User: The target is a hemerythrin-like domain-containing protein from Actinomycetes.

Target sequence: MTETPIDVVDELTADHRAALELLDEVIFSSDPQHRRDTVNTAIAEVVRHTVAEKVYLHPSMQSHLPDGDEAVQHDIAEHALLEQVMKDLGQVEVRDPEFHRLVEAMRKALREHAEHQEHHRFPHLREHVPAEELARLHAQVTHAKQAAPTRPHRDAPHAEPLHKTVDPGAGMVDRLRERLTARAHDDIDPEAIDQP

Starting nanobody, numbered sequentially along the chain: EVQLVESGGGLVQPGRSLTLSCAASGFSISDFSMTWYRQAPGKQRELVAFIGDVRIYYADSVKGRFTISRDNAKNSIYLQMNSLRPEDTALYYCAALSFTLPGPDDPDLYWGQGTQVTVSS

The predicted pose of the binder on its target:
Amino acid sequence: MTETPIDVVDELTADHRAALELLDEVIFSSDPQHRRDTVNTAIAEVVRHTVAEKVYLHPSMQSHLPDGDEAVQHDIAEHALLEQVMKDLGQVEVRDPEFHRLVEAMRKALREHAEHQEHHRFPHLREHVPAEELARLHAQVTHAKQAAPTRPHRDAPHAEPLHKTVDPGAGMVDRLRERLTARAHDDIDPEAIDQP
Amino acid sequence: EVQLVESGGGLVQPGRSLTLSCAASGFSISDFSMTWYRQAPGKQRELVAFIGDVRIYYADSVKGRFTISRDNAKNSIYLQMNSLRPEDTALYYCAALSFTLPGPDDPDLYWGQGTQVTVSS
Repeated sequence: MTETPIDVVDELTADHRAALELLDEVIFSSDPQHRRDTVNTAIAEVVRHTVAEKVYLHPSMQSHLPDGDEAVQHDIAEHALLEQVMKDLGQVEVRDPEFHRLVEAMRKALREHAEHQEHHRFPHLREHVPAEELARLHAQVTHAKQAAPTRPHRDAPHAEPLHKTVDPGAGMVDRLRERLTARAHDDIDPEAIDQP
Repeated sequence: EVQLVESGGGLVQPGRSLTLSCAASGFSISDFSMTWYRQAPGKQRELVAFIGDVRIYYADSVKGRFTISRDNAKNSIYLQMNSLRPEDTALYYCAALSFTLPGPDDPDLYWGQGTQVTVSS
């Protein structure tokens, strides 16, 4: 437990760990139904995570980081690689040997994304972005996630998990991204950029 | 030397309890997802319980009877097994899968050798 307030960096770090644990659970499971549902939950978690970065974090990076435009382009490239693996997973049956290889590929890509962000990007953000803005971004991301839960939680125990709100398969990633981006667009407050 | 060493197995009567331990040496479990598997003779290996940093999962056959826990300070995980049944008879072993990228010579996945649990009248 840290003595500092939770901010968006802490929240995004927790997302990496949660998604990686879901993939580890898939690797350990032999139940096809559990493997499919858990992969779909992991995909939903990763898509929600990358949309949150695009909508909330990237504008702050561009405003505050000396290399903000380059940093955003790097993140976009990492997201594109992850998205392609997740789309490929949506096309493959759980019993196909290719499913395991794609889970490993998604896991590797996600670990590489997480290592870069946690050891390079996130410390850089804390150096250059005001602490009150990091806390505000945390509140925005938390609010967006409450509207799109990936699993049951105390405040919405009966809410349908995000991956079940769209048809599964190859188009799942795009449908999730579109749904989450539309919600995040409605939540953007242009005047938040001007507040102290 | 990297090892996962299980202990605590034995012969117990139905309805009794048993606690298994899995101790890791040569690496820190804090960067790993951990699991208990079991394998009965002539059967496929079965996932019993999974524990990550934030997630816990149990197979349906053991929910409500078994509890997995981890103690990063002791570099160990545990499996508390209550209300044991004859069908729980198996070789129980643990496995660890790294959250972080391993070094070039380090495995991503480690297995223990197991401890026998026999539930019999």

Reply: All structures and binding effects discussed here are computed predictions, not laboratory measurements.

User: In the first trial, is binding enhanced by D53S in the binder's CDR2?

Reply: No, predicted binding is essentially unaltered. D53 forms a salt bridge with target R17 but sits near the like charge of target E21. Serine gives up the bridge, keeps the backbone hydrogen bond to E21 and adds one from its side chain, so the effects may cancel. The starting design remains the parent sequence.

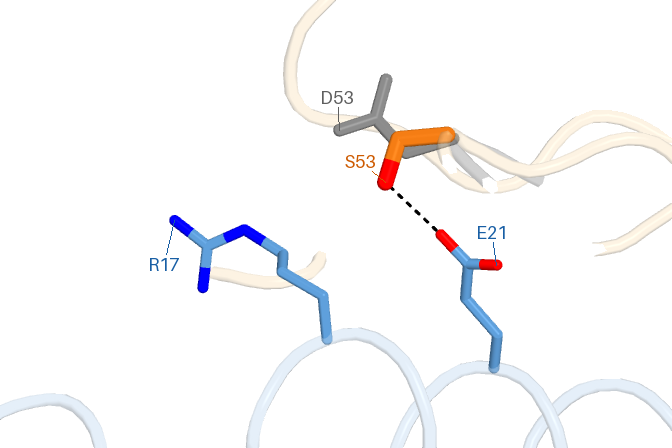
Binder replacement D53S beside R17 and E21, with the old side chain gray, the new one orange and the target residues blue. Each close-up shows one of several predicted models, with close polar atoms joined by dashes; a bond that most other predictions lack is treated as absent in the text.

User: Should I expect A95L, in CDR3, to boost binding?

Reply: Yes, a boost is predicted. Both side chains touch target F28, and the larger leucine may cover its hydrophobic ring better. Elsewhere, binder F99 gains contact with target L20, while binder L97 loses target I27 and binder T100 loses its backbone hydrogen bond to target R111. A95L joins the parent sequence.

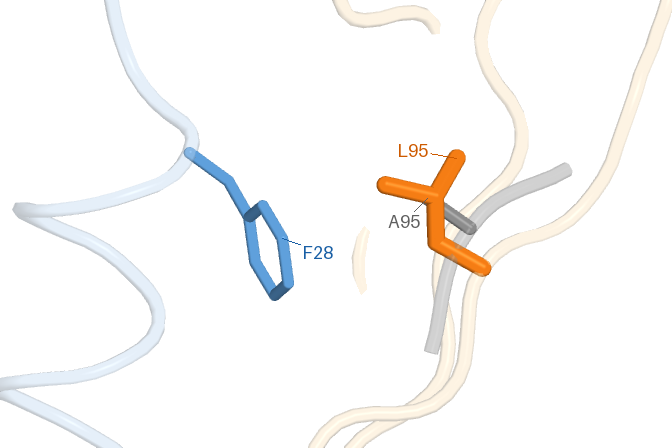
Replacement A95L beside target F28.

User: Briefly, what is the expected effect of D53S on this new parent sequence?

Reply: It is expected to diminish binding greatly, leaving no reliable bound model. Here D53 bridges to target R17 without its charge lying close to target E21, so serine may remove an attraction with no repulsion to relieve. D53 stays.

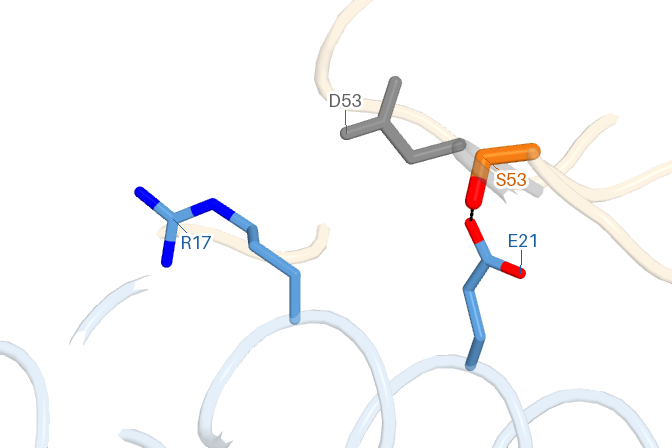
Replacement D53S beside target R17 and E21.

User: If S98R in CDR3 were the only difference from the parent sequence, would binding remain the same?

Reply: No, it is predicted to decrease sharply. Arginine keeps serine's backbone hydrogen bonds to target R107 and R111, but neighboring binder F99 loses contact with target L20 and E21. A long, positive side chain beside two target arginines may disturb the loop. S98 stays.

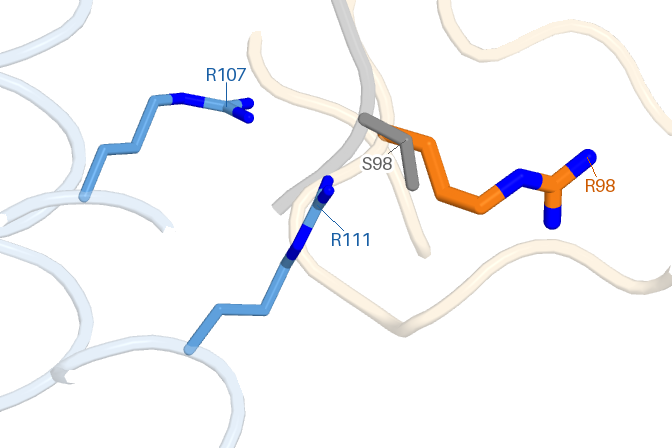
Replacement S98R beside target R107 and R111.

User: Label the variant with D31E and S33D in CDR1, plus F99W and D108S in CDR3, as gain, loss or neutral.

Reply: A large predicted loss, so it is dropped. In the parent sequence, D31 pairs with target R17, S33 hydrogen-bonds to target D24, F99 rests against target R17, L20 and E21, and D108 pairs with target R107 and R111. The variant cannot be placed reliably. An aspartate facing D24 could be repelled, but no single replacement can be blamed.

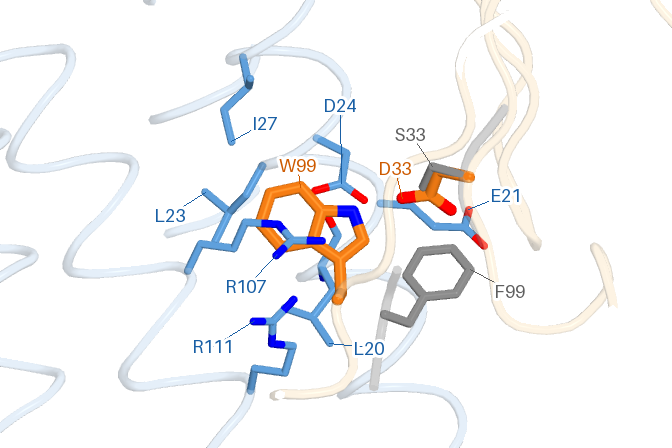
F99W and S33D overlaid on the parent sequence's pose, near target L20, E21, D24, R107 and R111.

User: Is binding enhanced by combining T35L in CDR1, F50N and Y57R in CDR2, and L101Y in CDR3?

Reply: No, predicted binding is greatly diminished, and the new contacts are uncertain. Originally, T35 touches target F28, F50 spans target E21, D24, E25 and F28, Y57 meets target E25 and H34, and L101 lies along target R111, E112 and E115. Reshaping so much packing may spoil the fit, though the individual effects cannot be separated. None is kept.

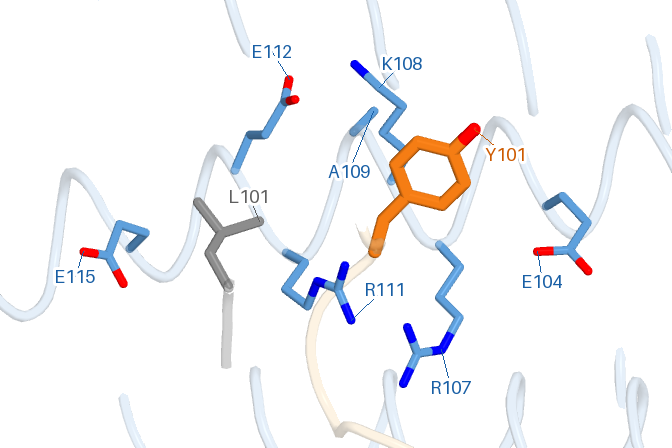
L101Y overlaid on the parent sequence's pose, near target residues including R111, E112 and E115.

User: Should I expect L101A alone to boost binding?

Reply: No, expect a steep decline, with no dependable model of the complex. Alanine is probably too short to reproduce leucine's contacts with the long side chains of target R111, E112 and E115. The parent sequence is unchanged.

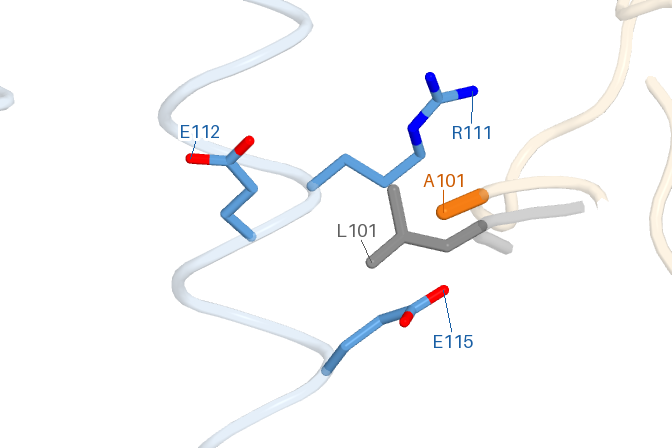
Replacement L101A beside target R111, E112 and E115.

User: What is the expected effect of D108Q?

Reply: It is expected to diminish binding greatly. D108 forms salt bridges with target R107 and R111, which neutral glutamine cannot make. This parent sequence may depend on that attraction, although the variant gives no trustworthy structure to check. The replacement is not adopted here.

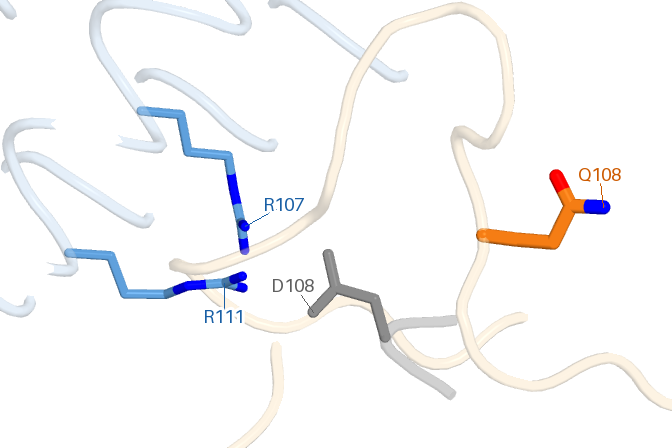
D108Q overlaid on the parent sequence's pose, beside target R107 and R111.

User: If G52A in CDR2 were the only difference, would binding remain the same?

Reply: No, the prediction is a large decrease, without a well-defined binding position. G52 only grazes target E21, so its contacts do not explain this. Glycine may permit a backbone shape or close approach that an added methyl group prevents. G52 stays.

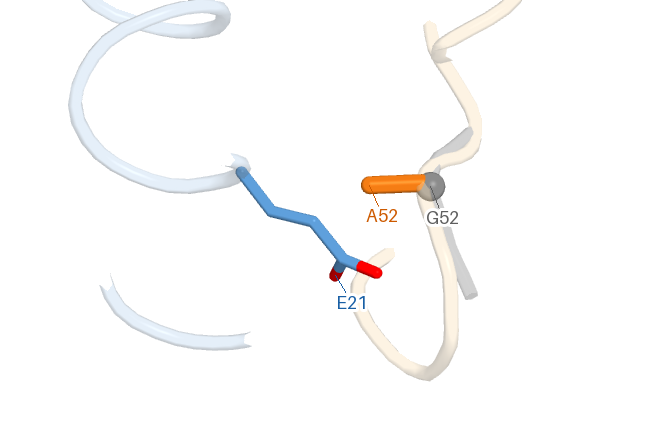
G52A overlaid on the parent sequence's pose, beside target E21.

User: Label F50Y as gain, loss or neutral for binding.

Reply: A large predicted loss. F50 lies against target E21, D24, E25 and F28, whereas the tyrosine variant has no reliable placement. The extra hydroxyl may lack room or be costly to bury there. F50 stays.

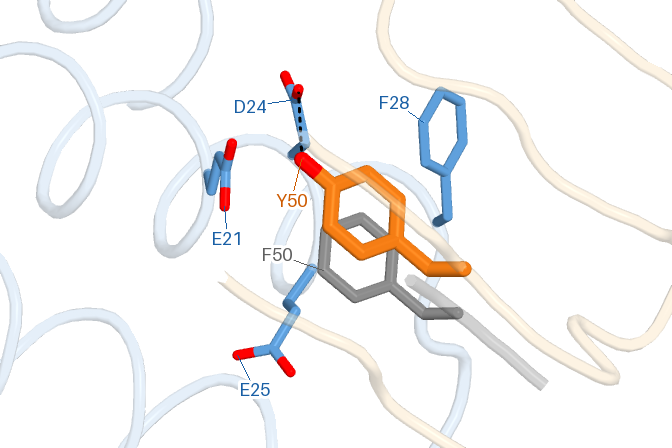
Replacement F50Y among target E21, D24, E25 and F28.

User: Is binding enhanced by S98K?

Reply: No, computed binding is strongly diminished, and no convincing complex emerges. S98 binds target R107 and R111 through its backbone. Lysine and arginine both fare poorly, suggesting that length, positive charge or both are unwelcome here. S98 is retained.

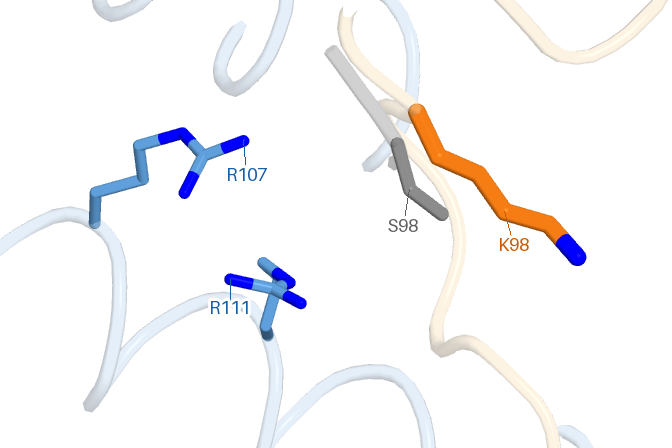
Replacement S98K beside target R107 and R111.

User: Should I expect a boost from L95A, F99Q, L101Q and L109M together, all in CDR3?

Reply: Yes, a boost is predicted. Back as alanine, position 95 only brushes target F28, but M109 packs against that ring, which L109 hardly reaches. Q99 trades phenylalanine's packing for a hydrogen bond to target E21. Q101 trades leucine's packing for a hydrogen bond to target R111 and a backbone hydrogen bond to target E115. Binder L97 also regains target I27, while binder D53 loses its bridge to target R17.

Glutamine can both donate and accept hydrogen bonds, which may suit this charged surface, but the credit belongs to the set. All four enter the parent sequence.

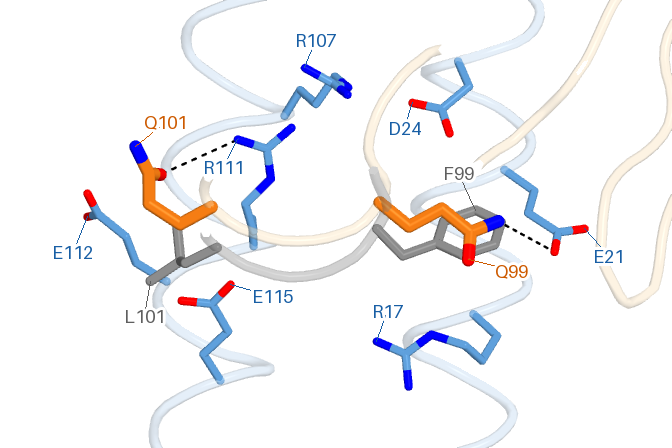
F99Q and L101Q among target residues including E21, R111 and E115.

User: In short, what is the expected effect of V54I in CDR2?

Reply: It is expected to have essentially no effect. Isoleucine keeps valine's contact with target A18 and backbone hydrogen bond to target E21, and adds packing against target R17 and E21. The added contact brings no evident benefit, so V54 stays.

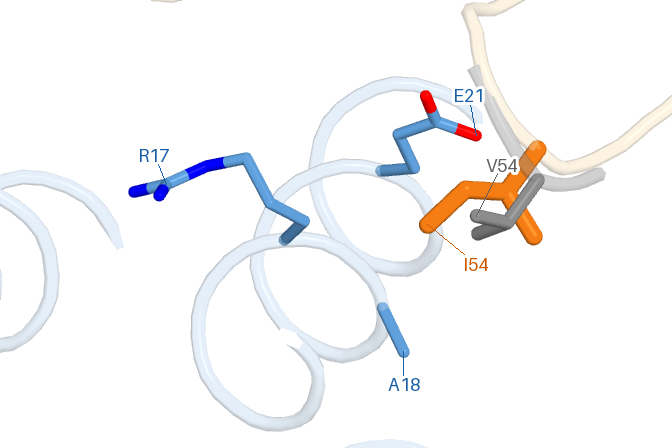
Replacement V54I beside target R17, A18 and E21.

User: If T35V, V54N, R55K and Q101Y, spread over the three CDRs, were the only differences, would binding remain the same?

Reply: No, it is predicted to fall sharply, with no credible bound arrangement. In the parent sequence, T35 touches target F28, V54 touches target A18, R55 forms a salt bridge with target E25, and Q101 hydrogen-bonds to target R111. Disturbing any of these could matter. Both trials containing Y101 fare badly, but neither isolates it. The set is discarded.

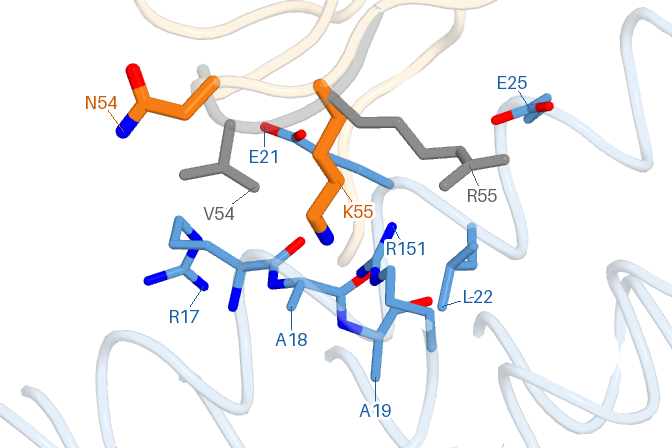
R55K and V54N overlaid on the parent sequence's pose, near target A18, E21, L22, E25 and R151.

User: Label D108Q, now made in the current parent sequence, as gain, loss or neutral.

Reply: A predicted gain, and it is carried forward. Here D108 bridges to target R107 and R111 but also lies near negatively charged target E104. Glutamine removes that like-charge pairing and hydrogen-bonds to R107.

In the earlier D108Q trial, the aspartate is not close to E104, so there may be less repulsion to relieve. Binder Q101 now also hydrogen-bonds to R111, perhaps making the bridges dispensable.

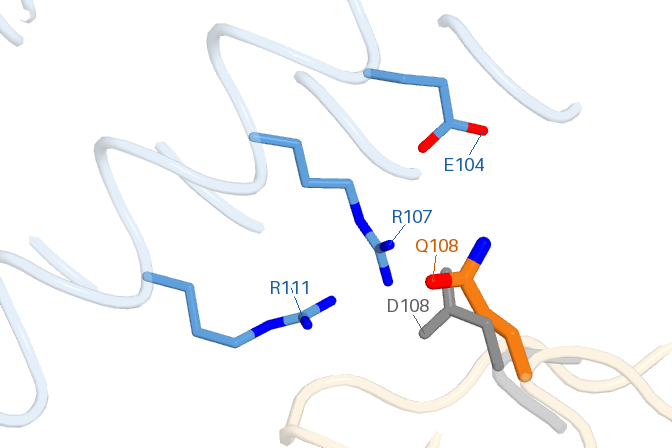
Replacement D108Q beside target E104, R107 and R111.

User: Is binding enhanced by R55F in CDR2?

Reply: No, predicted binding is greatly diminished. Phenylalanine keeps the backbone hydrogen bond to target E21 and packs against target A18, L22 and R151, removing a positive charge near R151. However, the salt bridge to target E25 disappears, as does binder Q99's hydrogen bond to E21. Those polar contacts seem to outweigh the new packing, and R55 stays.

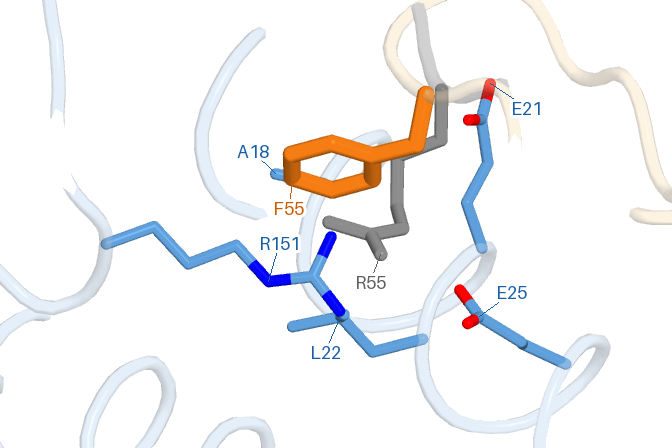
Replacement R55F among target A18, E21, L22, E25 and R151.

User: Which design is best overall, and what does this target want from a binder?

Reply: The best design carries F99Q, L101Q, D108Q and L109M, with position 95 back at its original alanine. It is predicted to bind far better than the start, and its interface is modelled with confidence.

Final sequence: EVQLVESGGGLVQPGRSLTLSCAASGFSISDFSMTWYRQAPGKQRELVAFIGDVRIYYADSVKGRFTISRDNAKNSIYLQMNSLRPEDTALYYCAALSQTQPGPDDPQMYWGQGTQVTVSS

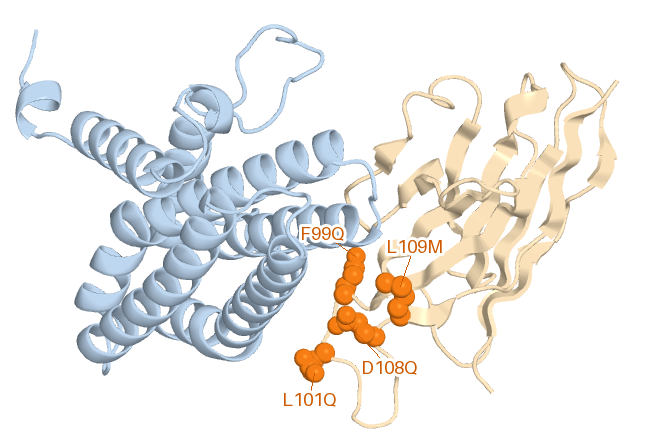
The final complex, with the target pale blue, the binder pale orange and side chains that differ from the start as orange spheres.

The predictions favor a largely hydrophobic enclosure for target F28, built from binder T35, Y37, L47, F50, L97 and M109. Leucine at 95 helps in an earlier background, and M109 may fill a similar role. Position 50 favors phenylalanine even over tyrosine.

Along the target's acidic stretch, they favor polar partners. Binder S33 hydrogen-bonds to target D24, the backbone of binder residues 53 to 55 and the Q99 side chain engage target E21, and binder R55 pairs with target E25, against which binder Y57 packs. At target R107 and R111, they favor neutral hydrogen bonding from the binder's S98 backbone, Q101 and Q108. The support for Q99, Q101 and M109 is joint, and Q108 helps only after that CDR3 remodelling.

The predictions disfavor a long positive side chain at binder position 98, alanine at 52 or 101, and phenylalanine in place of R55. Removing an aspartate at 53 or 108 has different predicted effects in different backgrounds, so each such replacement needs judging against the parent sequence at hand.